The target is the endoribonuclease YbeY from Levilactobacillus brevis.

Target sequence: MDLEIYDKTQDGVPAEHVNLIQDVLQYAGKYLKLADNTEMSVTLMNNEDIHRINQQYRGVDRATDVISFAIEDDDEEAADFPLVMDDELAAEIPENIGDIFVSMDKVAEQADYLGHSYERELGFLVVHGFLHLNGYDHMEPEDEKVMFKLQADILDAYGLKR

Starting binder sequence: QRRRFRFDLDEDDLEDLFEFLMQLYKKLKKIADEGIDDDEDLIEDVFEDLSDEFDFEEILEFFEEYFEDNGGDLEYFAFYVEYKLRQAQEELQ

Nothing here has been measured in a laboratory: the structures, the contacts and every statement about binding are computational predictions.

The first variant carries L85D + Q89N, both in the binder's fourth helix, and it is computed to be strongly unfavorable. In the starting design, binder Leu85 lies against the target's Leu114, and binder Gln89 lies against the target's Tyr113. With both residues replaced, the model no longer settles on a dependable placement, so there are no new contacts to compare. A likely reason is that Asp85 puts a negative charge where a nonpolar side chain had met a nonpolar leucine. The shorter Asn89 may add to the loss, but the two effects cannot be separated. The starting design remains the incumbent.

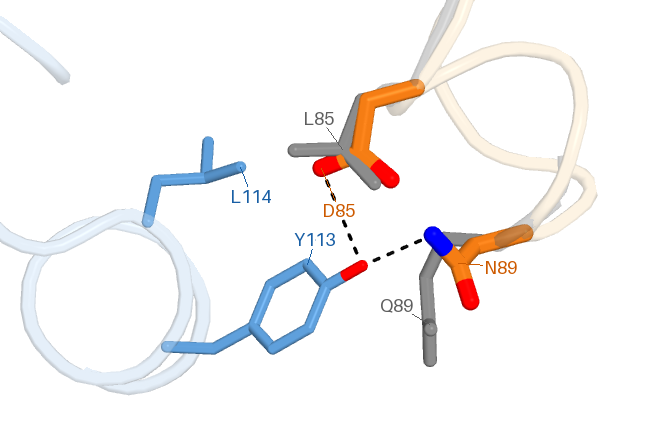
Close-up of L85D and Q89N with the target's Tyr113 and Leu114; the old side chains are gray, the new ones orange and the target's residues blue. Each close-up shows one of several predicted models, with close polar atoms joined by dashes; the text follows the consensus of the predictions, so the two can differ.

The next variant, R4N + Y76I, comes out level with the incumbent in the prediction. Binder residue 4 sits in a loop and has no lasting contact with the target as either arginine or asparagine. Tyr76, on helix 4, rests against the target's Phe148 and Lys149, whereas Ile76 only grazes Phe148. Elsewhere, binder Gln89 gains hydrogen bonds to the target's Gln110 and Tyr113, which may offset the smaller contact at position 76. The incumbent is unchanged.

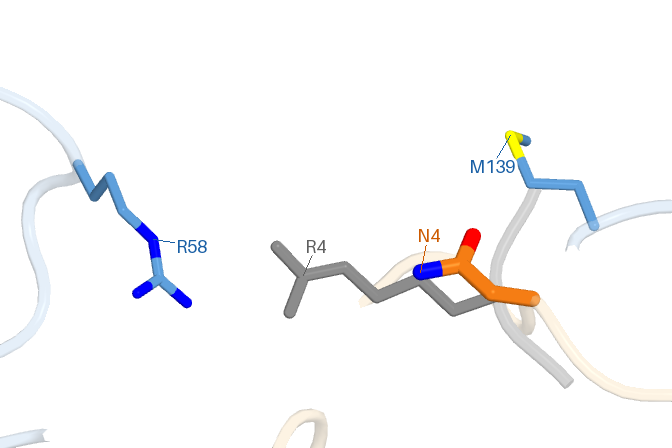
Close-up of R4N with the target's Arg58 and Met139.

A78I, another helix 4 substitution, is predicted to improve binding. Ala78 makes only slight contact with the target's Arg162, while Ile78 lies firmly against it. The larger nonpolar side chain probably covers the carbon-rich part of the arginine better than alanine's single methyl group can. There is a cost nearby, as binder Tyr25 loses its contacts with the target's His116 and Arg162. This variant becomes the incumbent.

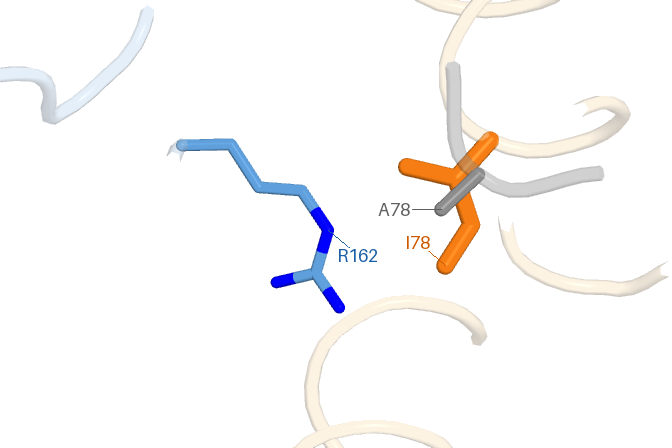
Close-up of A78I with the target's Arg162.

Q1S + M22F is built on that design, and it comes out ahead in the prediction. Binder residue 1, in a loop, has no lasting target contact before or after. On helix 1, Met22 and Phe22 both lie against the target's Tyr113. An aromatic ring is a natural partner for a tyrosine, which may help, although the pair of substitutions leaves the credit undivided. Binder Tyr25 also gains a hydrogen bond to the backbone of the target's Leu114. The double variant is the new incumbent.

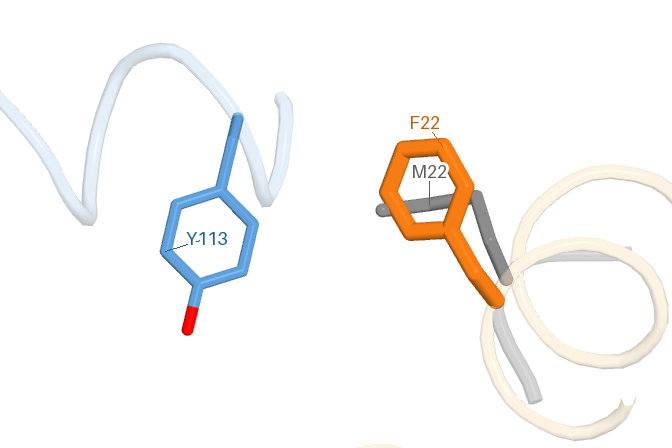
Close-up of M22F with the target's Tyr113.

Y76N + F79L changes two neighbors on helix 4 and is inferior by the score. Phe79 had touched six target residues: Arg120, Phe124, Phe148, Gln151, Ala152 and Leu155. Leu79 keeps only Ala152. Asn76 loses the contact that Tyr76 had made with Phe148. Both substitutions remove aromatic surface from a largely nonpolar patch, which plausibly weakens the fit, though their shares are unknown. The incumbent stays.

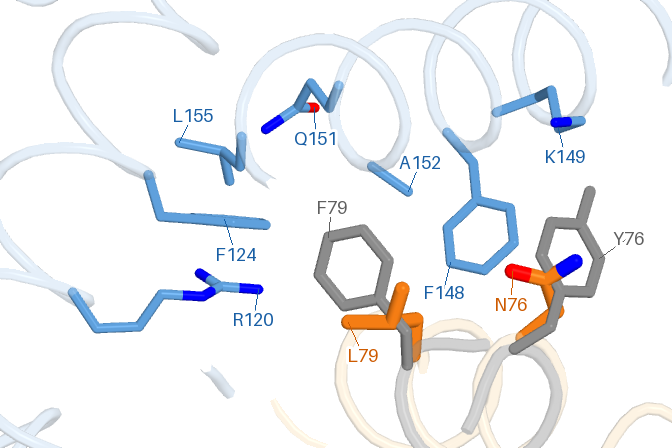
Close-up of Y76N and F79L with the target's Arg120, Phe124, Phe148, Lys149, Gln151, Ala152 and Leu155.

Y25I + F79K is likewise predicted to impair binding. Tyr25, on helix 1, had contacted the target's Leu114 and hydrogen-bonded to its backbone; Ile25 has no lasting contact. Lys79 still reaches Phe148 and forms a salt bridge with the target's Asp156, but it gives up the rest of Phe79's contacts. One new salt bridge may not repay the cost of placing a charge in a mostly nonpolar patch. Because the substitutions come together, neither can be blamed alone. The incumbent stays.

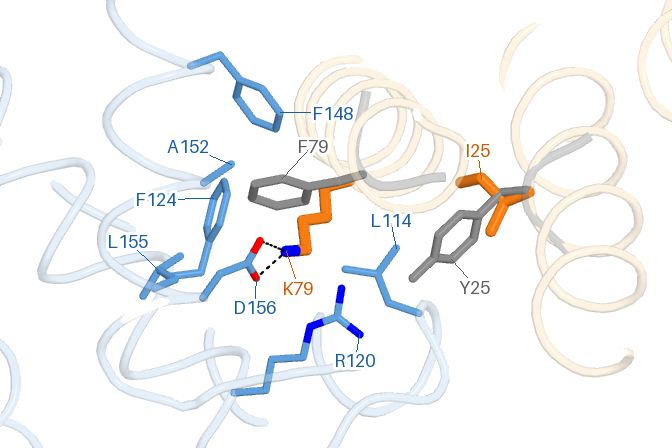
Close-up of Y25I and F79K with the target's Leu114, Arg120, Phe124, Phe148, Ala152, Leu155 and Asp156.

E91L, near the end of helix 4, is computed to be unfavorable. Neither Glu91 nor Leu91 has a lasting contact with the target. The one recorded loss is on helix 1, where binder Phe22 no longer lies against the target's Tyr113. The contacts do not explain why a change at position 91 should matter, so the cause remains open. The incumbent is kept.

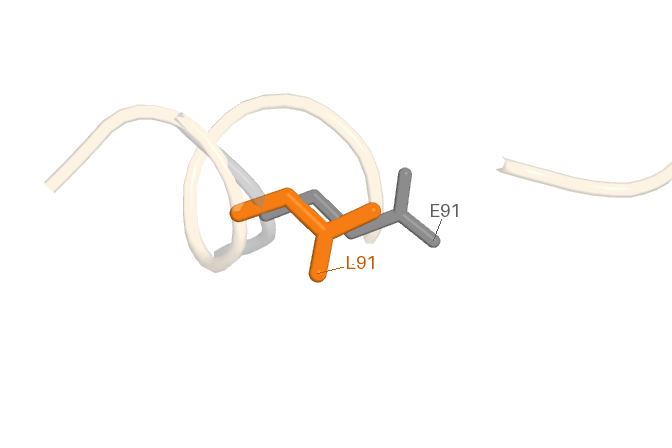
Close-up of E91L, with no target residue near enough to be drawn.

E75A + Q89R, also on helix 4, falls behind the incumbent in the prediction. Glu75 had formed a salt bridge with the target's Arg162, and Ala75, having no charge, cannot. Arg89 still lies against the target's Tyr113 but lacks the hydrogen bond that Gln89 had made to it. Losing the paired charges is a reasonable explanation, yet the change at position 89 may contribute as well. The incumbent does not change.

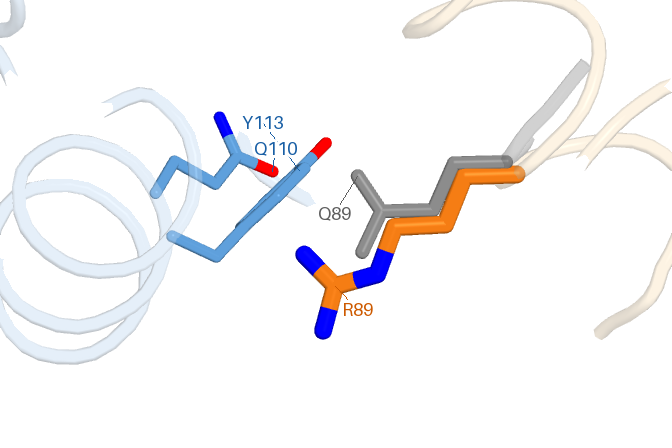
Close-up of Q89R with the target's Gln110 and Tyr113.

R2I + Y76N is predicted to diminish binding. Arg2, in a binder loop, had formed a salt bridge with the target's Glu140, which the uncharged Ile2 cannot replace. Tyr76 had rested against the target's Phe148, and Asn76 makes only slight contact there. Lost charge pairing and lost aromatic surface are both plausible causes, and this variant cannot tell them apart. The incumbent holds.

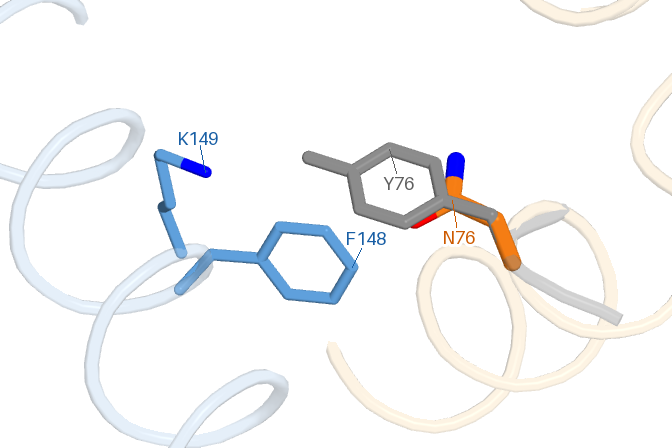
Close-up of Y76N with the target's Phe148 and Lys149.

R2N alone leaves predicted binding about where it was. Asn2, like Ile2, gives up the salt bridge with the target's Glu140, and hydrogen bonds made by binder Lys29 and Gln89 disappear too. Since the score hardly moves, the Arg2 salt bridge probably contributes little, perhaps because it lies on a flexible loop. The incumbent is retained.

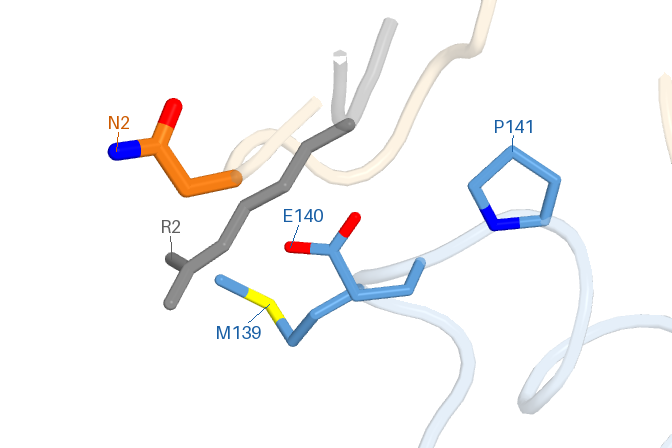
Close-up of R2N with the target's Met139, Glu140 and Pro141.

D69A, on helix 3, is likewise computed to be close to neutral. Neither Asp69 nor Ala69 has a lasting contact with the target, which fits the small effect. Binder Gln89 loses its hydrogen bond to the target's Tyr113, again without a clear change in the score. The incumbent remains in place.

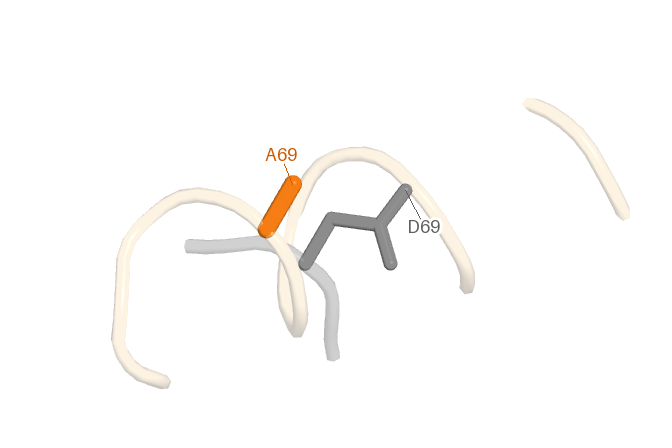
Close-up of D69A, with no target residue near enough to be drawn.

Y25L, on helix 1, is superior by the score. Tyr25 had contacted the target's Leu114 and hydrogen-bonded to its backbone, whereas Leu25 touches Leu114 only lightly. Other contacts shift: binder Asn70 gains a hydrogen bond to the target's Lys145, and Tyr76 reaches Lys149, while Phe22 loses its firm contact with Tyr113. A nonpolar side chain is compatible with a leucine neighbor, but the local contacts shrink, so they do not account for the gain. This variant becomes the incumbent.

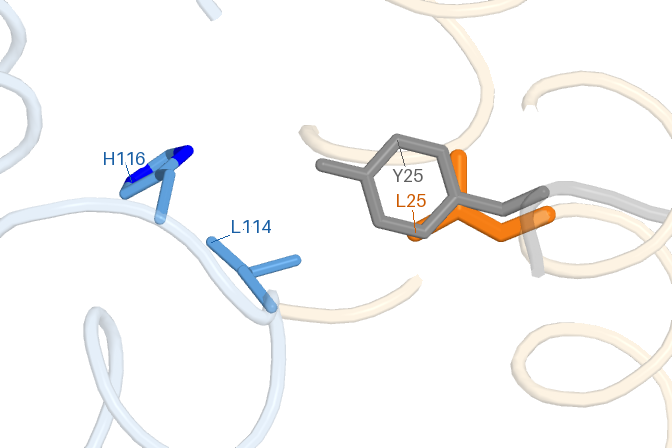
Close-up of Y25L with the target's Leu114 and His116.

F22L is about equal to the incumbent in the prediction. In the current pose, Phe22 touches the target's Tyr113 only lightly, and Leu22 does the same. With so little contact to lose, the aromatic ring seems to offer no clear advantage over another nonpolar side chain. The incumbent is not replaced.

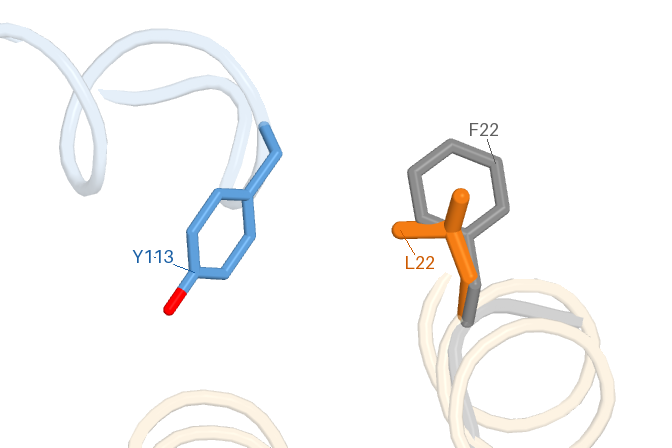
Close-up of F22L with the target's Tyr113.

R2N is tried again on the newer background, and once more the predicted change is negligible. Arg2 now has no lasting target contact, and Asn2 merely brushes the target's Pro141. The result is consistent with a loop position that matters little. The incumbent stands.

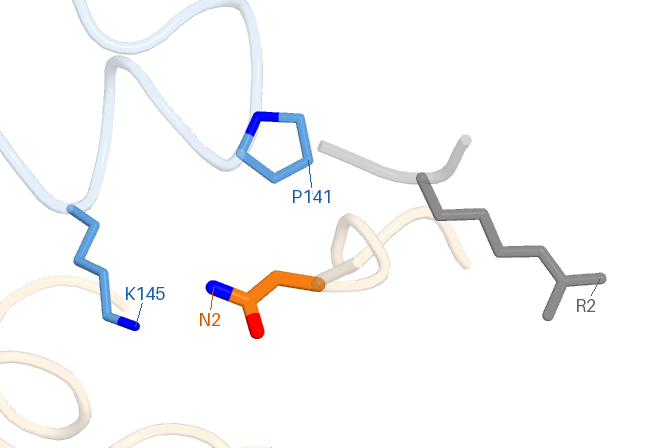
Close-up of R2N with the target's Pro141 and Lys145, the old binder laid onto the new pose.

F79M, a single substitution on helix 4, is predicted to impair binding. Met79 still meets the target's Phe124, Phe148 and Ala152 but loses Gln151, and binder Asn70 loses its hydrogen bond to Lys145. Methionine is nonpolar but not aromatic, so the missing ring probably matters beside two target phenylalanines. The incumbent keeps its place.

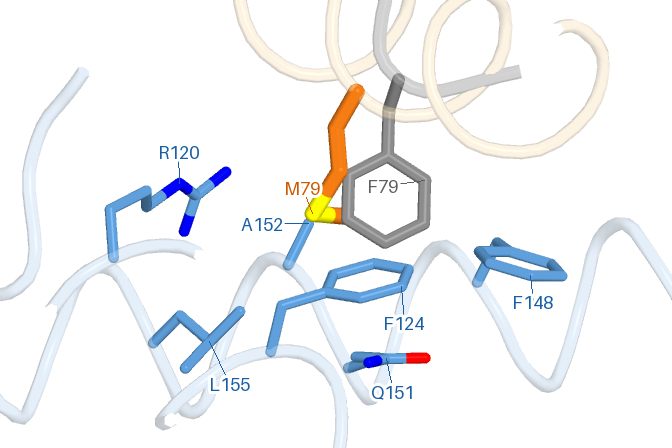
Close-up of F79M with the target's Arg120, Phe124, Phe148, Gln151, Ala152 and Leu155.

The overall best is therefore the Y25L variant, which carries Q1S + M22F + Y25L + A78I relative to the start and is predicted to be far better than it.

Final binder sequence: SRRRFRFDLDEDDLEDLFEFLFQLLKKLKKIADEGIDDDEDLIEDVFEDLSDEFDFEEILEFFEEYFEDNGGDLEYFIFYVEYKLRQAQEELQ

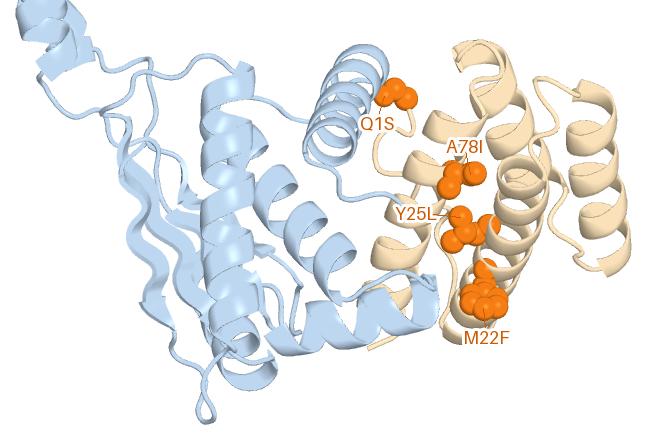
The whole final complex, with the target pale blue, the binder pale orange and the side chains that differ from the start shown as orange spheres.

What this target wants, according to the predictions, is a binder helix with a nonpolar, partly aromatic face and charges placed at its edges. Position 79 is the clearest case. Phenylalanine fits among the target's Phe124, Phe148, Gln151 and Ala152, and methionine alone is predicted to be worse; leucine and lysine also fall behind, though each was tested beside another change. At position 76, tyrosine rests against Phe148 and Lys149. Asparagine appears only in weaker pairs, while isoleucine appears in a neutral one, so a sizeable nonpolar side chain may suffice.

Isoleucine is favored at 78, against Arg162, and leucine at 25, although the reason for the latter is unclear. Position 22 accepts phenylalanine or leucine near Tyr113. Leucine at 85 meets Tyr113 and Leu114, and an acid there is best avoided, with the caution that it was tested only alongside Q89N.

Charge is best used where it finds an opposite partner: in the final model, binder Glu75 pairs with Arg162, Arg86 with Glu121, and Glu90 with Arg62. Removing Glu75 is a doubtful move, though that evidence also comes from a pair. Positions 2 and 69 tolerate the single changes tried. Position 91 is a reminder that a residue without target contacts can still matter to the prediction, since E91L is unfavorable for reasons the contacts do not show.